# A helical minibinder on a bacterial L,D-transpeptidase domain

The surface this binder covers is made mostly of loops, with a small contribution from β-strands. It offers exposed hydrophobic side chains, backbone groups available for hydrogen bonding, and several charged residues. It belongs to a bacterial L,D-TPase catalytic domain-containing protein, and the binder is a helical minibinder of 90 residues. All structures and effects on binding described here come from computation and have not been tested by experiment.

Target sequence: MKPEPYIRVHFLEQRLILRRERKVLFEAPVSLAKKGLGEQMGSECTPRGWHQIRAKIGTGCPVNTVFRGRRPTGEIYTPELGQAYPDRDWILTRILWLSGLEKGKNRFGRVDTFRRYIYIHGAPDAAIMGLPGSHGCIRIHNGPLLELFKQVKPGMRVFIS

Starting binder sequence: SKEEIRDAKVELRLKIHNILGRLDGKKSKVFERFLKKVADIMNKSSKSKDELLDKMEKEAKEGIKELRKAGEKDFEKAAKEFLKAVKKLK

The binder's first helix lies across target residues F11 to Q14 and also reaches K34, G130 and L131. Its second helix meets the target's P29, I128, M129 and L131. From the loop between the helices, binder residues D24 and K27 form salt bridges with target K34 and D87, respectively.

Each step makes a mutation in the current lead, the best design up to that point, and is judged against it.

## Step 1: R13->G

R13, in the binder's first helix, rests against target E13 and Q14 and forms a hydrogen bond with the backbone of target G130. Replacing it with glycine is predicted to be very harmful, and the starting design remains the lead.

The mutant cannot be placed reliably on the target. Arginine is long enough to link two separate segments of the target chain, and the loss of that link is a likely cause. Glycine may also weaken the helix.

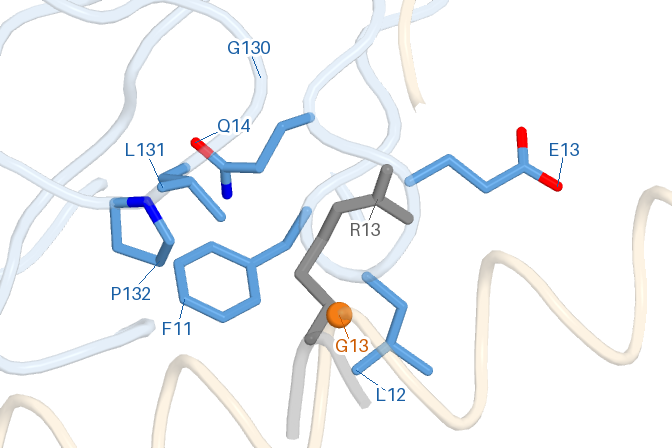
Close-up of R13->G with target F11 to Q14 and G130 to P132, showing the old side chain in gray, the new one in orange and the target's residues in blue. Only one of the repeated predictions is pictured each time, with dashes for its possible hydrogen bonds; some don't hold up in repeat predictions, and the text doesn't count them.

## Step 2: K27->H

K27, in the binder's connecting loop, forms a salt bridge with target D87. Histidine here is predicted to be harmless but no improvement, so it is not kept.

The shorter, mostly neutral histidine makes no lasting contact with the target. The salt bridge therefore seems to contribute little, as is common for charge pairs that compete with water.

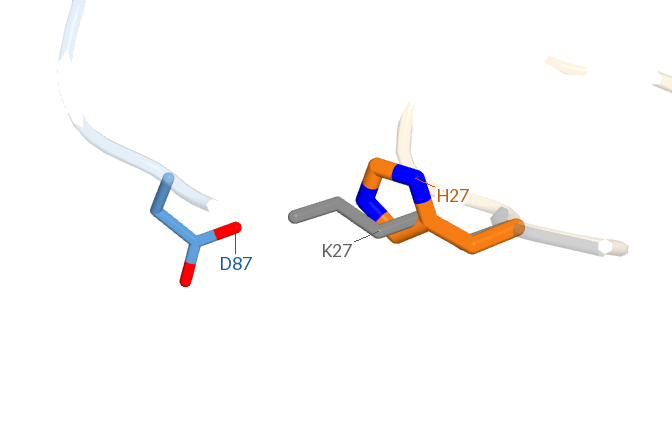
Close-up of K27->H with target D87.

## Step 3: A39->P

A39, in the binder's second helix, touches target L131 with its methyl group. The proline variant comes out far behind in the prediction and is dropped.

No dependable binding arrangement emerges. Proline lacks the amide hydrogen needed for helical hydrogen bonding, so it may distort the helix as well as disturb the fit against the target.

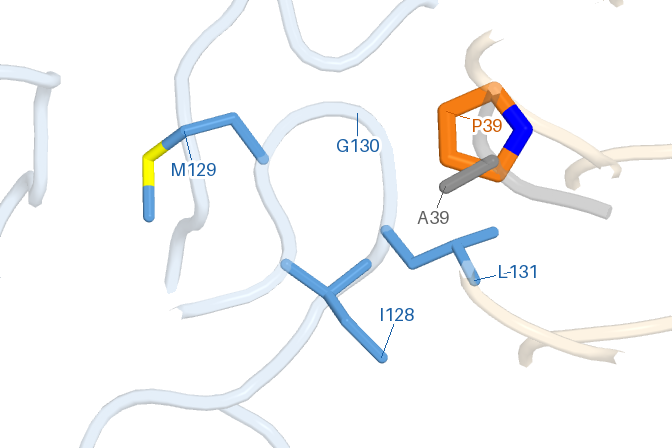
Close-up of A39->P with target I128, M129, G130 and L131.

## Step 4: L20->I

L20, late in the binder's first helix, leans on target K34. Exchanging it for isoleucine is computed to be neutral, and the lead is unchanged.

Isoleucine keeps the contact with K34. A lysine's flexible hydrocarbon stem can probably adapt to either branching pattern.

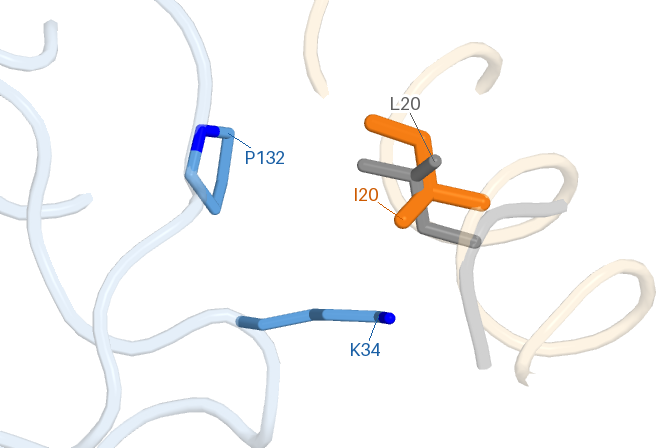
Close-up of L20->I with target K34 and P132.

## Step 5: A39->N

Here the binder alanine beside target L131 becomes asparagine. The mutation is predicted to diminish binding sharply and is not retained.

The model finds no convincing position for this binder. Asparagine is larger than alanine, less suited to a helix, and presents a polar amide to a hydrophobic neighbor. Any of these could contribute.

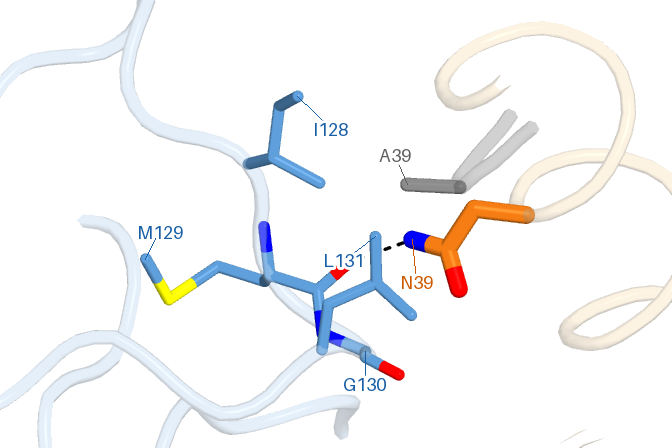
Close-up of A39->N with target I128 to L131.

## Step 6: L35->F

Binder L35, one helical turn before A39, also contacts target L131. Phenylalanine in its place is computed to be strongly unfavorable, so leucine stays.

How the mutant would sit on the target is left uncertain. Both side chains are hydrophobic, which points to shape as the problem: a flat, rigid ring may not fit where a branched leucine does.

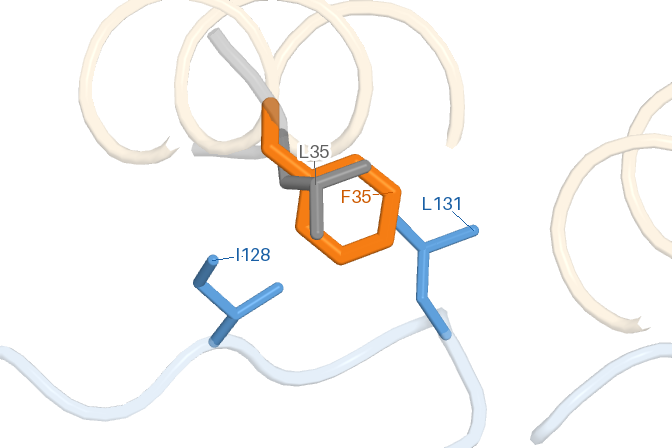
Close-up of L35->F with target I128 and L131.

## Step 7: L20->N

This mutation replaces the binder leucine next to target K34 with a polar asparagine. The variant comes out about level in the prediction and does not displace the lead.

N20 still touches K34, but other contacts disappear. Binder L14 leaves target L12, binder H17 loses its hydrogen bond to the K34 backbone, and binder D24 loses its salt bridge with K34. The contacts do not explain why the outcome holds steady, although it suggests that these interactions are not essential. Position 20 appears tolerant in both shape and polarity.

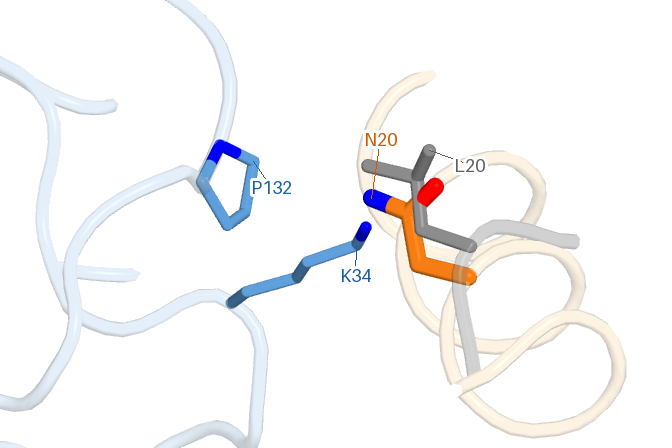
Close-up of L20->N with target K34 and P132.

## Step 8: I16->F

I16 reaches target L131 from the binder's first helix, joining L35 and A39 around that side chain. Changing it to phenylalanine is predicted to be severely harmful, and the change is discarded.

Despite its greater size, F16 only grazes L131. The ring probably cannot occupy the space that isoleucine fills, so extra hydrophobic bulk yields a poorer contact.

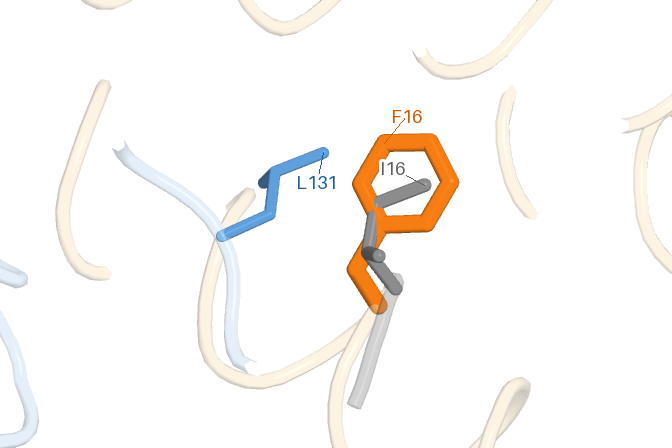
Close-up of I16->F with target L131.

## Step 9: R13->N

Asparagine replaces the binder arginine that spans target E13, Q14 and the G130 backbone. The prediction puts this variant far behind, and arginine is retained.

As with glycine, the binder has no well-defined placement. Asparagine can donate hydrogen bonds, but it is short and uncharged. Together, the two variants suggest that this site needs arginine's reach, and perhaps its positive charge near the acidic E13.

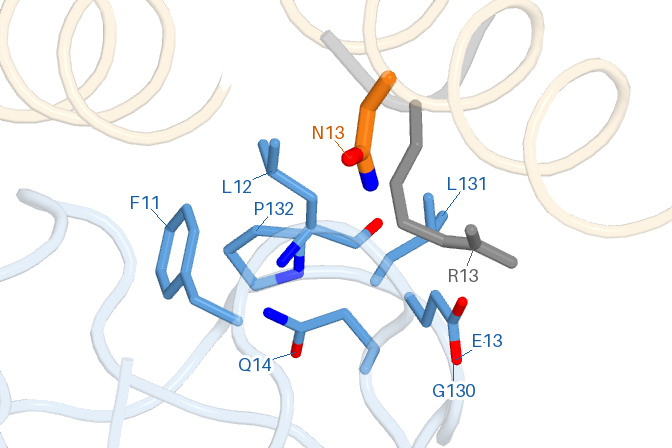
Close-up of R13->N with target F11 to Q14 and G130 to P132.

## Step 10: E11->K

E11, in the binder's first helix, has no persistent contact with the target. Reversing its charge with lysine is predicted to boost binding, and this variant becomes the current lead.

Binder K11 makes no persistent target contact either, so direct interactions do not account for the gain. Longer-range electrostatics or an effect within the binder is possible.

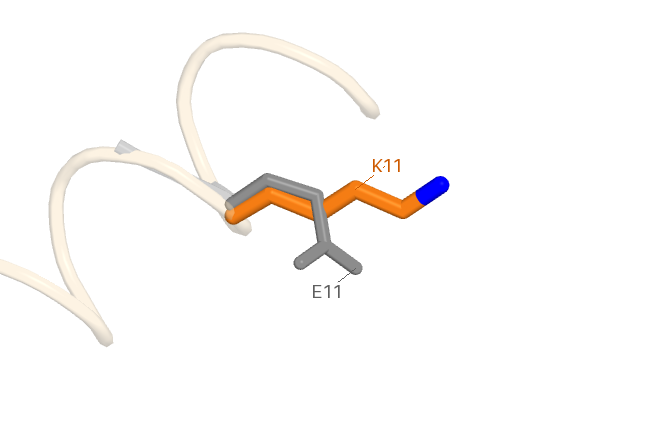
Close-up of E11->K, with no target residue near enough to be drawn.

## Step 11: A39->L

In the lead that now carries K11, the binder alanine touching target L131 becomes leucine. This is computed to be highly unfavorable and is not carried forward.

L39 does contact L131, but the binder's first helix rearranges its contacts. H17 gains target P132 while losing F11 and K35, a contact it has in the current lead, and L20 loses target K34. The larger side chain plausibly shifts the whole binder, so a local hydrophobic match comes at a cost elsewhere.

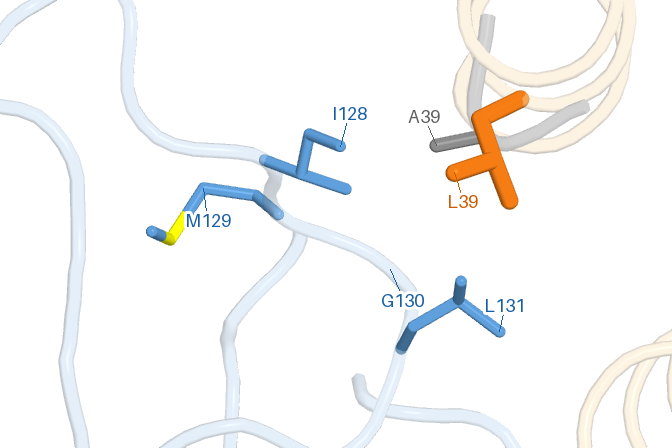
Close-up of A39->L with target I128 to L131.

## Step 12: L35->M

Methionine takes the place of binder L35, another neighbor of target L131. The mutation is predicted to diminish binding, though less than phenylalanine did, and the lead keeps leucine.

M35 preserves the L131 contact. Its flexible chain may adapt more easily than a ring, yet fill the space less snugly than leucine. Both substitutions suggest a preference for a particular hydrophobic shape.

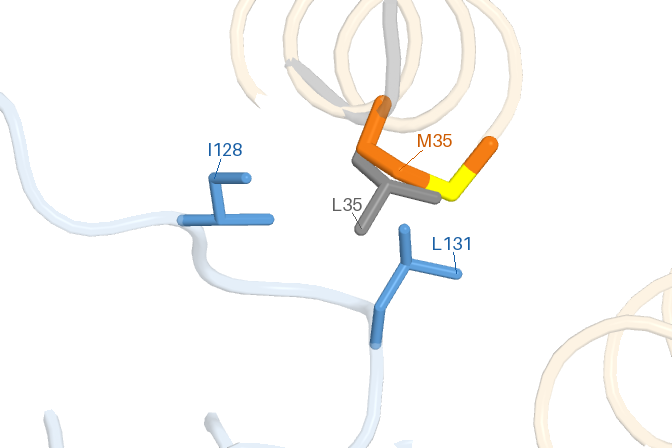
Close-up of L35->M with target I128 and L131.

## Step 13: A39->F

The small contact between binder A39 and target L131 is now probed with phenylalanine. This variant comes out behind in the prediction, by less than the earlier replacements here, and is set aside.

F39 spreads over target I128, G130 and L131. Binder R13 gains a hydrogen bond to the backbone of target L12, and binder L20 reaches L131. In exchange, binder I16 loses L131, and binder H17 loses target F11 and K35.

Size alone cannot explain position 39, since phenylalanine fares better than the smaller leucine. Alanine seems to allow the best seating of both helices, while the ring's broader contact may partly repay the disturbance it causes.

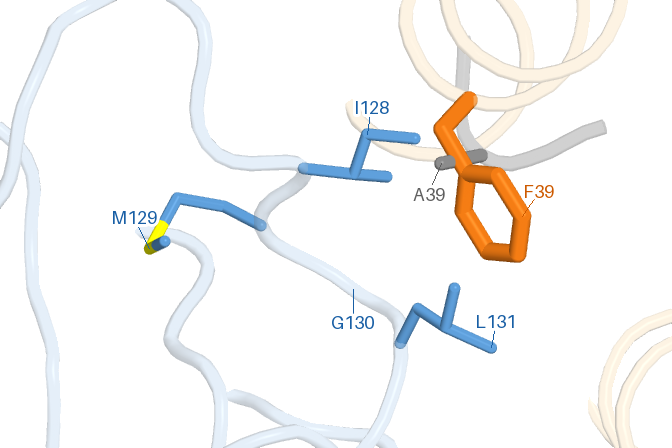
Close-up of A39->F with target I128 to L131.

## Step 14: H17->F

H17, in the binder's first helix, touches target F11 and K35 and forms a hydrogen bond with the backbone of target K34. Phenylalanine here is predicted to be helpful, and it joins K11 in a new lead.

The hydrogen bond is gone, but F17 nestles among target F11, K34, K35, G36 and P132. Binder R6 also gains a contact with target E13. An aromatic neighbor, a proline ring and lysine stems offer plenty of nonpolar surface, and covering it probably outweighs the lost polar interaction.

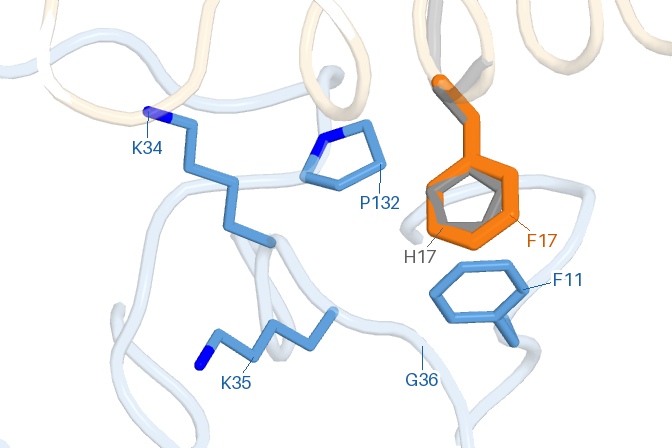
Close-up of H17->F with target F11, K34, K35, G36 and P132.

## Step 15: M56->I

M56 lies in the binder's third helix and has no regular contact with the target. Isoleucine leaves predicted binding essentially unchanged and is not adopted.

I56 also stays clear of the target. Binder R13 loses a hydrogen bond that the current lead makes to the backbone of target E13, and binder L20 loses target K34. Neither loss has an evident cost, consistent with a small internal adjustment.

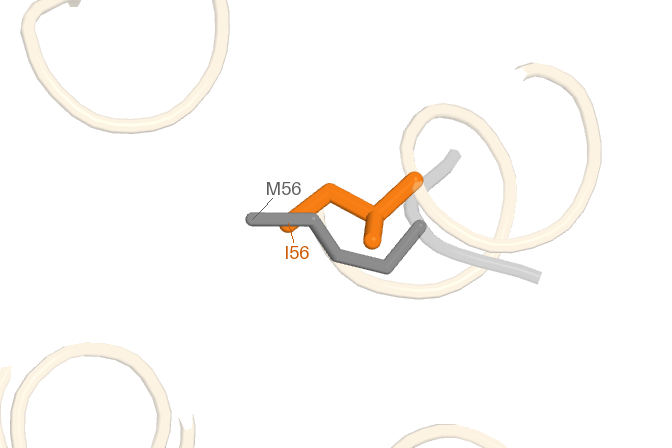
Close-up of M56->I, with no target residue near enough to be drawn.

## The resulting design

The best design overall is E11->K + H17->F. It comes out far ahead of the starting binder in the prediction, and its interface is modeled with confidence.

Final binder sequence: SKEEIRDAKVKLRLKIFNILGRLDGKKSKVFERFLKKVADIMNKSSKSKDELLDKMEKEAKEGIKELRKAGEKDFEKAAKEFLKAVKKLK

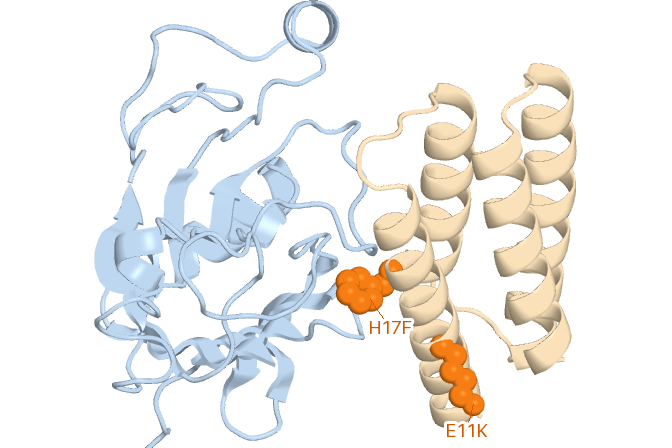
The whole final complex, with the target in pale blue, the binder in pale orange and the side chains that differ from the start as orange spheres.

## What this target wants from a binder

The predictions favor a closely fitted aliphatic cradle around target L131, with isoleucine at binder position 16, leucine at 35 and alanine at 39. They disfavor phenylalanine at any of these positions, methionine at 35, and proline, asparagine or leucine at 39.

At binder position 13 they favor arginine, which reaches target E13, Q14 and the G130 backbone; short replacements are best avoided. At position 17 they favor a nonpolar aromatic ring among target F11, K34 to G36 and P132. Lysine is preferred to glutamate at binder position 11, for reasons the contacts do not reveal.

Binder positions 20, 27 and 56 tolerate the substitutions tried. The remaining modeled contacts are not probed directly: binder R6 forms a salt bridge with target E13, V10 and L14 meet target L12, K36 meets target I128, and N43 touches target P29 and bonds to the M129 backbone. Overall, the predictions favor preserving the compact fit at L131 and the arginine link, while placing aromatic bulk beside the target's F11 and P132.